Client: The target is flavin reductase from Alteromonas sp. RKMC-009.

Target sequence: MTMSIKQNLRRALGQFPTGVTVMTARKGNELVGVTASSFNTVSLEPPLILWSIDKAAFSADIFINSDYFTVNVLNESQTDISNKFASKGADKFSDVDFENGLGNVPLLNHCIANFQCEVWNVHDGGDHYIIIGEVKKYDYSENLKPLVFSQGQYSSLVPMATLQN

Starting minibinder: NARRHHWIALWIRQKLRNVAAQGGFTREELIEEMEEKAAGMMEFLSDFPEDDQEHAREVIAEVREEILAEFDQ

A model of the two together, with the target as the first chain:
């Protein structure tokens, strides 16, 4: 049995290493969060970022119809947080350390960075929505190391030597 | 606001187009399925400002007409 075309494409796409984020939003009393590796920068003026979400995800309806969302960039010690928000379970926030930020959106504590965004625009991206956010507030730590996702596995970064090899 | 109206419209279009894409409906069944989906979307929007809800009703009506016109071809 050969891999399907989609499985092979997904494997090829997985050769590109990314950071790991948890995207958070709120609708009334309902908090949502989803682990995503699609975060990228768009613009510095205005300050814009993007990410994409599977249209079939339950939380997609909340994200696309929200005024606000937060990007929570995970550090290397937060694999448990990453797995929690990648899972299908309910009640993902009960054991998570967070505050309420802009729009009363969950702002996860202990992250390497957070970007509190107002939704700028939403685009059709095939089986995903592309969501663009304008960064209204942000914070970051230079003392933490990012969580990396590469080739289907979590990794951390090791600085390369400064000498040519 | 006008930007939120844009992605509300995108969302409604995707939801109703997904119903139509399932296929295998009679015309009457398709109408009923779209009405059920529309009711769910309006319940989701029930705590949104009234102008957003009115916009959503307009988009639902437009998309439904488009889908039925395509079905009738």
């Amino acid at each position: 049995m050969t891999m399907s075309i989609k499985q092979n494409l997904r494997r090829a796409l997985g050769q590109f290493p990314t950071g790991v984020t948890v995207m958070t939003a709120r609708k009334g009393n309902e908090l949502v969060g989803v682990t995503a590796s699609s975060f990228n920068t768009v613009s510095l003026e205005p300050p814009l970022i993007l990410w994409s979400i599977d249209k079939a995800a339950f939380s997609a309806d909340i994200f696309i119809n929200s005024d606000y969302f937060t990007v929570n960039v995970l550090n290397e010690s937060q694999t448990d947080i990453s797995n929690k928000f990648a899972s299908k379970g309910a009640d993902k926030f009960s054991d998570v350390d967070f505050e309420n930020g802009l729009g009363n959106v969950p702002l996860l504590n202990h992250c390497i960075a957070n970007f509190q965004c107002e939704v700028w625009n939403v685009h059709d991206g095939g089986d995903h929505y592309i969501i663009i956010g304008e960064v209204k507030k942000y914070d970051y730590s230079e003392n933490l190391k990012p969580l990396v996702f590469s080739q289907g596995q979590y990794s951390s970064l090791v600085p390369m030597a400064t000498l040519q090899n | 606001n006008a930007r939120r109206h844009h992605w509300i419209a995108l969302w409604i279009r995707q939801k109703l187009r997904n119903v139509a894409a399932q296929g295998g409906f009679t015309r009457e069944e398709l109408i009923e399925e779209m009405e059920e989906k529309a009711a769910g979307m309006m319940e989701f929007l029930s705590d949104f400002p009234e102008d957003d809800q009115e916009h959503a009703r307009e988009v639902i009506a437009e998309v439904r007409e488009e889908i039925l016109a395509e079905f009738d071809q």

Consultant: All the structures and changes in binding discussed here are predictions, not measurements.

Client: What does W7R do to the starting design?

Consultant: The modelled interface deteriorates sharply. Trp7, on the binder's first helix, hydrogen-bonds to the backbone of the target's Ile64 and lies against Ile64 and the strand from Val119 to Val122. With arginine, the binder has no reliable placement. Losing the broad ring probably removes support this version of the design needs. The starting design remains the baseline.

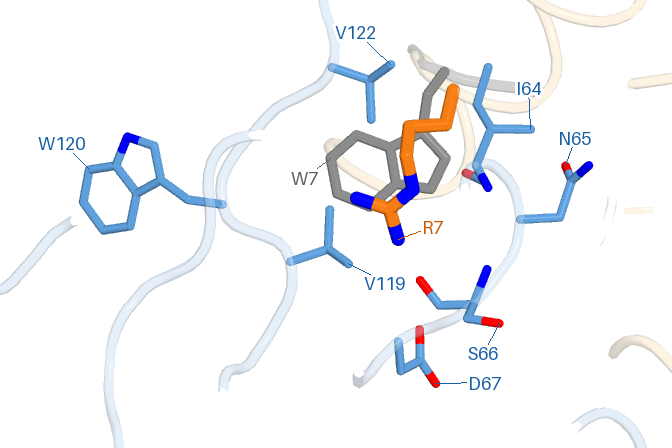
W7R overlaid on the earlier pose near target Ile64, Asp67 and Val122, with the old side chain gray, the new one orange and target residues blue. The close-ups each come from a single predicted structure, whose polar contacts are dashed; the text counts only contacts that most of the models share.

Client: And F44V, on the second helix?

Consultant: It is predicted to impair binding severely. The binder's Phe44 rests against target Lys27, Asp61, Ile62 and Asn65, and also makes a backbone hydrogen bond to Lys27. The valine variant finds no convincing pose. Valine is hydrophobic too, but presumably too short to cover that patch.

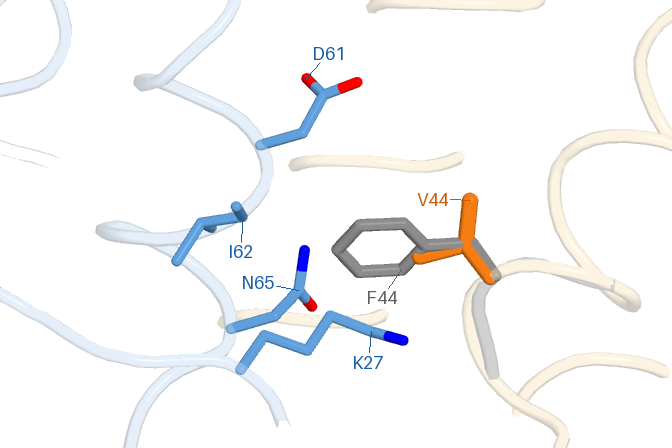
F44V superimposed on the earlier pose, beside target Lys27, Asp61, Ile62 and Asn65.

Client: What about R3E together with Q14W?

Consultant: The modelled interface deteriorates badly, leaving the binder's position uncertain. In the baseline, its Arg3 leans on target Trp120, while its Gln14 touches and hydrogen-bonds to target Lys55. One swap reverses a charge and the other adds a bulky ring, but this round cannot separate their effects.

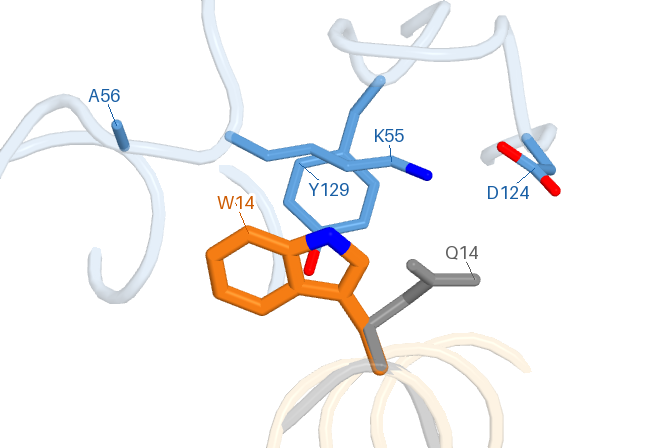
Q14W placed on the earlier pose, near target Lys55, Ala56 and Tyr129.

Client: How do R3W and K15H fare as a pair?

Consultant: They are predicted to impair binding greatly, and no dependable pose emerges. Besides replacing the arginine next to target Trp120, the pair removes the binder's Lys15, which forms a salt bridge with target Asp61. Histidine is shorter and mostly uncharged, so it would be a weak substitute, though either swap could be responsible.

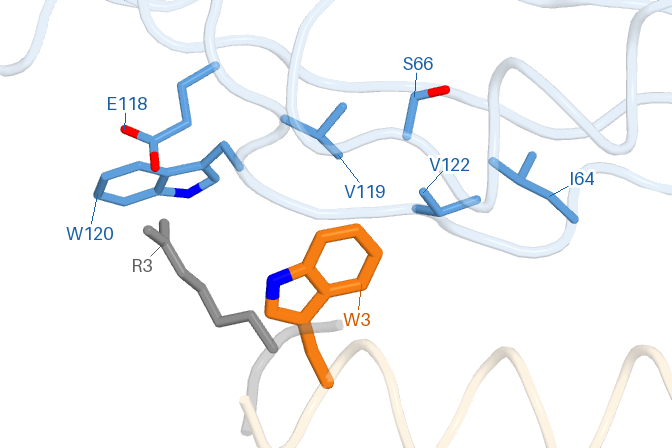
R3W with target residues including Ile64, Val119, Trp120 and Val122.

Client: What happens with H6F?

Consultant: The modelled interface deteriorates, though less drastically. The binder's His6 only grazes target Asn121 and Val122, and phenylalanine does the same. The contacts don't explain the loss, so all I can say is that a more hydrophobic ring gains nothing here.

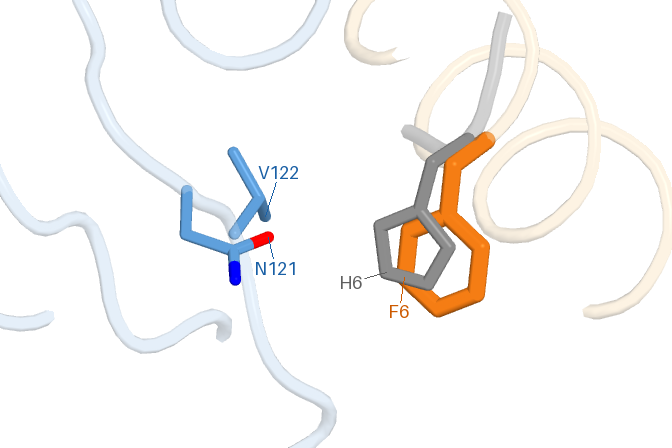
H6F next to target Asn121 and Val122.

Client: Suppose the swap is D47Y.

Consultant: Then the prediction is for heavily impaired binding. Asp47 sits in the binder's loop after the second helix and makes a salt bridge with target Lys27. With tyrosine, the complex cannot be modelled with confidence. Trading a small acid for a large neutral ring probably forfeits a charge pairing that steadies this edge.

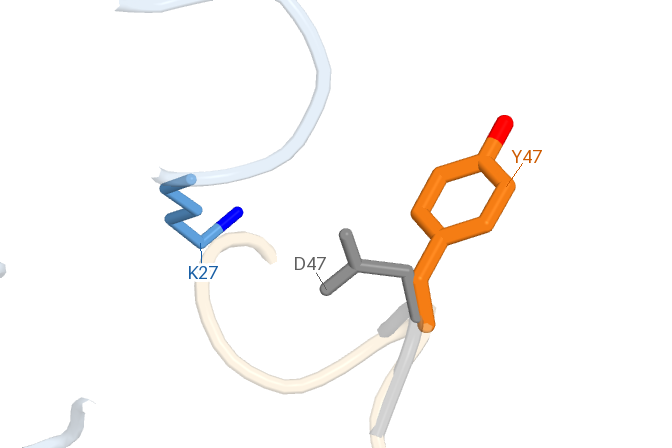
D47Y overlaid on the earlier pose, with target Lys27.

Client: Where does Q14Y leave things?

Consultant: The modelled interface improves, and this becomes the baseline. The binder's Tyr14 gives up glutamine's hydrogen bond to target Lys55 but still lies against that residue. An aromatic face can cover the long hydrocarbon stem of a lysine, which may be the advantage. The gain comes even though the binder's Arg3 loses contact with target Trp120.

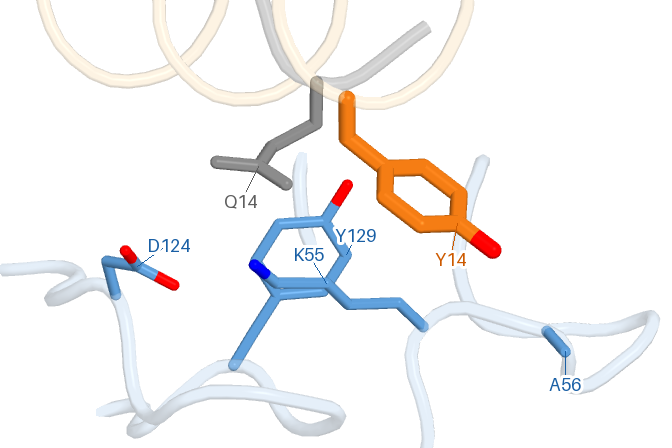
Q14Y among target Lys55, Ala56, Asp124 and Tyr129.

Client: With Tyr14 in place, what do R4Q and I8V do?

Consultant: Predicted binding stays about level, so neither is carried forward. The binder's Arg4 has a salt bridge to target Asp67, whereas Gln4 makes no lasting contact. At binder position 8, isoleucine and valine both merely brush target Asn65. The salt bridge seems dispensable, unless the valine makes up for it.

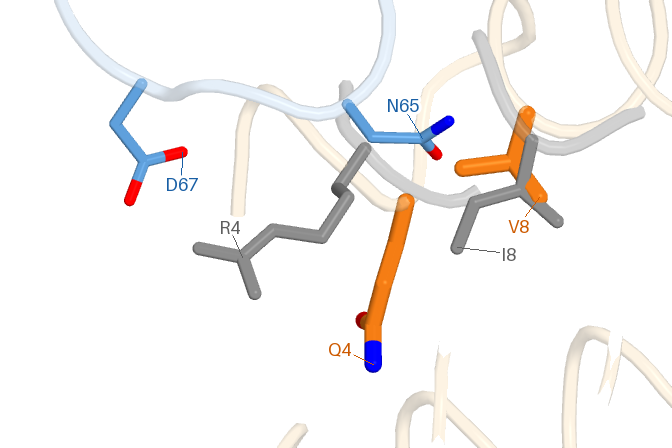
R4Q and I8V with target Asn65 and Asp67.

Client: And W7E combined with F44R?

Consultant: The modelled interface deteriorates steeply, with no trustworthy pose. The binder loses the ring of Trp7, which here lies on target Val119, Asn121 and Val122, and that of Phe44, beside target Lys27 and Ile62. The new charges could be awkward too, with glutamate near target Asp67 and arginine near Lys27. The loss can't be assigned to either swap alone.

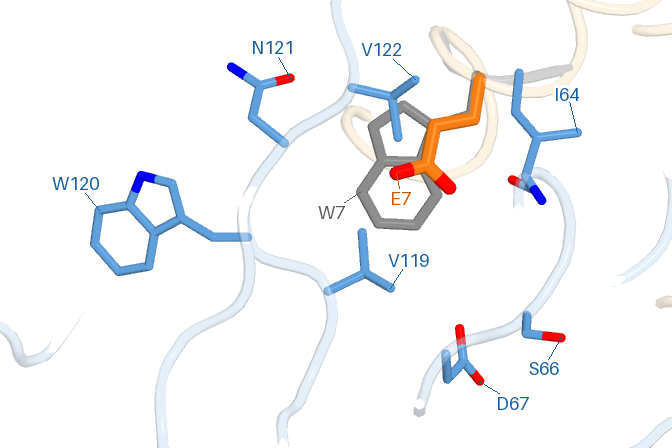
W7E superimposed on the earlier pose, near target Ile64, Asp67 and Val122.

Client: Does F48Y change anything?

Consultant: The modelled interface is essentially unchanged. Phe48, in the binder's loop, rests on target Asn65. Tyrosine keeps that contact and adds a hydrogen bond to the Asn65 backbone. Such a bond may do little more than replace one made with water. The baseline keeps Phe48.

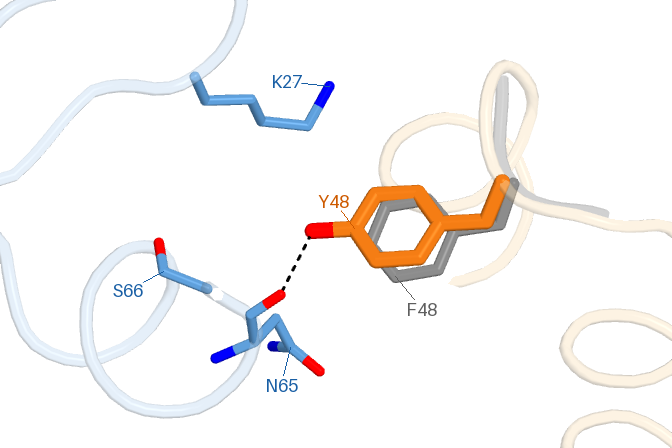
F48Y beside target Lys27, Asn65 and Ser66.

Client: How about A21E with F48E?

Consultant: Predicted binding hardly moves, and the baseline stands. Binder position 21 has no persistent target contact as either alanine or glutamate. Glu48 exchanges the ring's contact with target Asn65 for a salt bridge to Lys27, and the binder's Arg4 gains a hydrogen bond to the Asn65 backbone. These gains may offset the loss, so a ring at 48 looks optional.

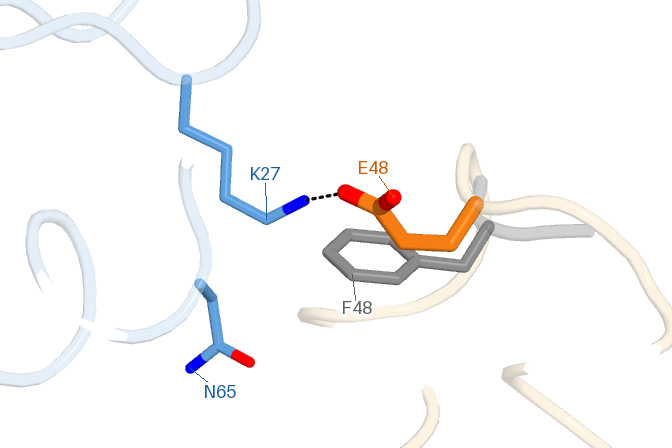
F48E with target Lys27 and Asn65.

Client: What comes of F44H?

Consultant: It is predicted to impair binding markedly, and the binder no longer settles into a clear pose. Histidine keeps a flat ring, but a smaller and more polar one. It probably cannot match the binder's Phe44 in covering target Ile62 and the neighbouring Lys27, Asp61 and Asn65.

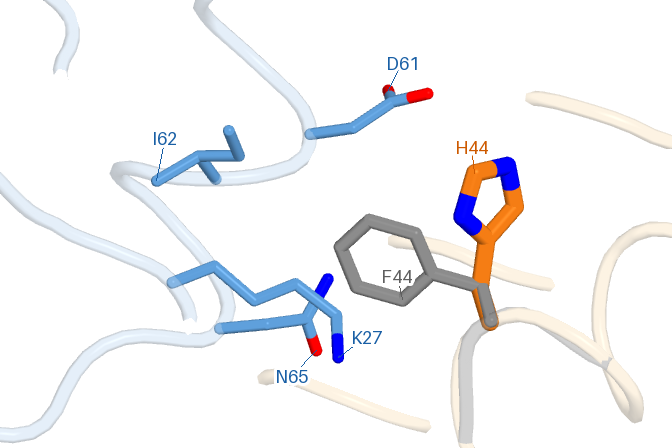
F44H placed on the earlier pose, among target Lys27, Asp61, Ile62 and Asn65.

Client: And Y14W?

Consultant: The modelled interface holds about steady, so Tyr14 stays. The binder's Trp14 keeps the contact with target Lys55 and extends to Ala56, without a clear benefit. Since tryptophan is tolerated here, R3E becomes the likelier culprit in the earlier pair with Q14W.

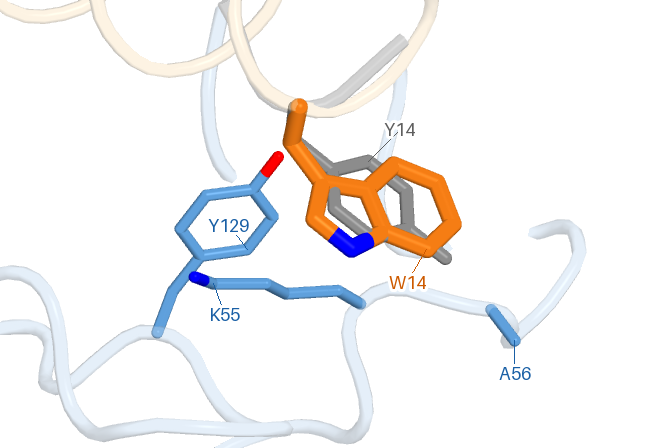
Y14W near target Lys55, Ala56 and Tyr129.

Client: What is the result for F44W?

Consultant: The modelled interface deteriorates greatly. Yet the binder's Trp44 still touches target Lys27, Asp61, Ile62 and Asn65, though the backbone hydrogen bond to Lys27 is gone. That lost bond may mean the larger ring displaces the backbone. Taken with valine and histidine, it suggests a site closely matched to phenylalanine.

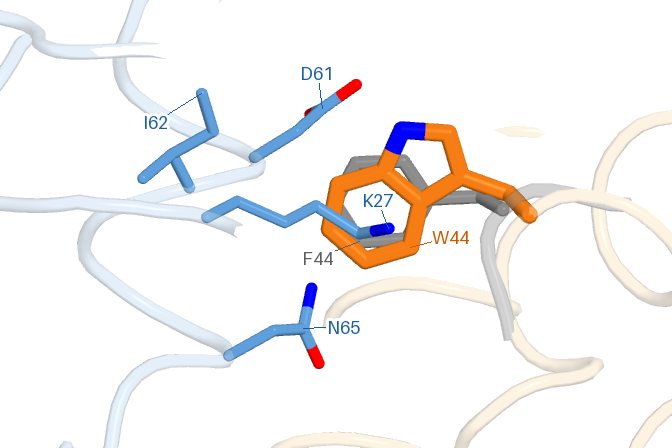
F44W against target Lys27, Asp61, Ile62 and Asn65.

Client: How does I8R turn out?

Consultant: It is predicted to improve binding, and joins Tyr14 in the baseline. Where the binder's Ile8 only skims target Asn65, Arg8 hydrogen-bonds to it. A long side chain with a hydrogen-donating tip seems well suited to reaching that amide. The binder's Phe48 also picks up a contact with target Lys27, which may contribute.

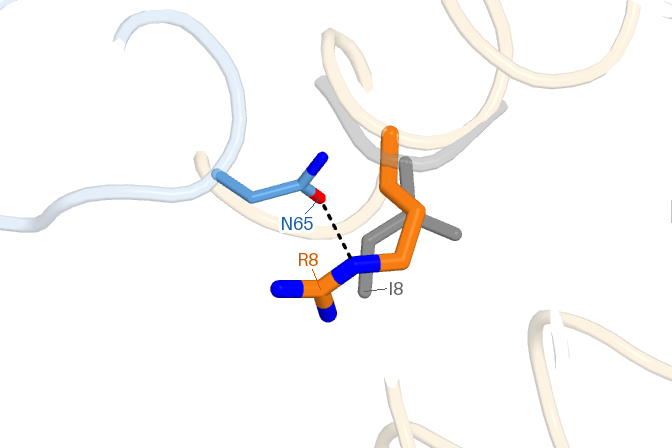
I8R next to target Asn65.

Client: From there, what about R8Y plus Y14W?

Consultant: The modelled interface deteriorates substantially, so both are dropped. The binder's Tyr8 loses the hydrogen bond to target Asn65 and hardly reaches it, while Phe48 loses its contact with target Lys27. The binder's Trp14 again touches target Lys55 and Ala56. Y14W alone made little difference on the previous baseline, so I suspect R8Y, although it isn't isolated here.

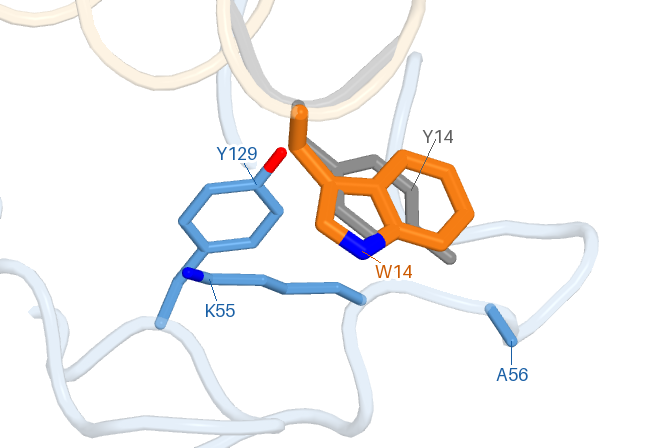
Y14W with target Lys55, Ala56 and Tyr129.

Client: And W7R paired with E58A?

Consultant: The modelled interface improves, and both swaps are kept. Like tryptophan, the binder's Arg7 hydrogen-bonds to the target's Ile64 backbone and touches Ile64, Val119 and Val122. It gives up target Trp120 and Asn121, but adds a hydrogen bond to the Ser66 backbone and a salt bridge to Asp67.

Its neighbours on the binder adjust. Arg4 loses its own bridge to Asp67, Arg3 now lies against Trp120 and Asn121, and His6 hydrogen-bonds to the Val122 backbone. Position 58, on the binder's third helix, has no stable target contact before or after.

W7R alone was strongly unfavorable in the starting design, so its effect evidently depends on context. Tyr14, Arg8, Ala58 or some combination may let it work, and this round cannot credit either swap alone.

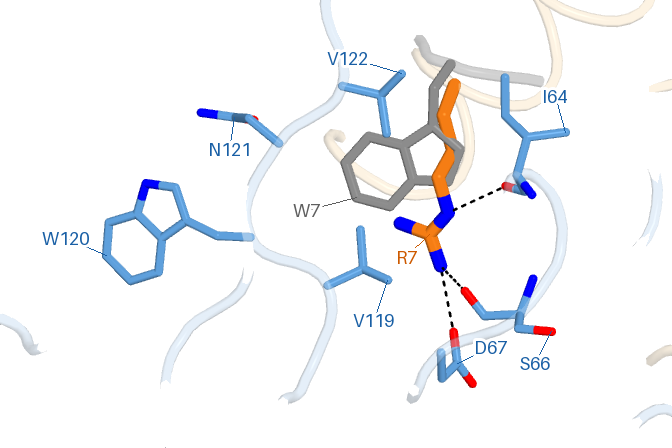
W7R among target residues including Ile64, Ser66, Asp67 and Val122.

Client: Which design is best overall?

Consultant: That one, carrying W7R, I8R, Q14Y and E58A. It is predicted to bind far better than the start, and its interface is modelled with confidence.

Final sequence: NARRHHRRALWIRYKLRNVAAQGGFTREELIEEMEEKAAGMMEFLSDFPEDDQEHARAVIAEVREEILAEFDQ

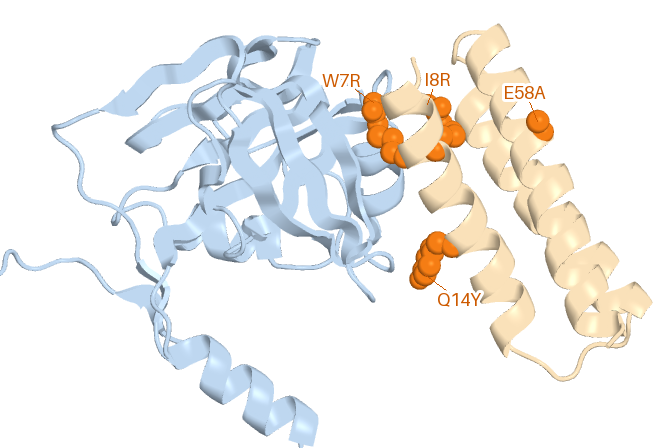
The whole final complex, with the target pale blue, the binder pale orange and side chains that differ from the start as orange spheres.

Client: So what does this target want from a binder?

Consultant: The predictions favor covering its Asp61 to Asn65 helix and nearby strands with well-fitted rings and long polar side chains. On the binder, that means phenylalanine at 44 against target Ile62 and Lys27, an acid at 47 for Lys27, and tyrosine or tryptophan at 14 against Lys55. Arginine at 8 serves target Asn65. Position 7 bridges target Ile64 and the Val119 to Val122 strand, using tryptophan or, in the final context, an arginine that also reaches Asp67.

The binder's Leu10, against target Val122 and His123, and Trp11, against Asp61, Ile64 and Asn65, are part of the final interface but are never varied. Arg3 and Lys15 look worth keeping for target Trp120 and Asp61, though that evidence comes from paired swaps. Binder positions 4, 21 and 48 appear more forgiving.

The predictions argue against smaller, larger or more polar replacements at 44, tyrosine at 47, phenylalanine at 6 and probably tyrosine at 8. They also discourage judging a swap by added contacts alone, or assuming it behaves alike in every baseline.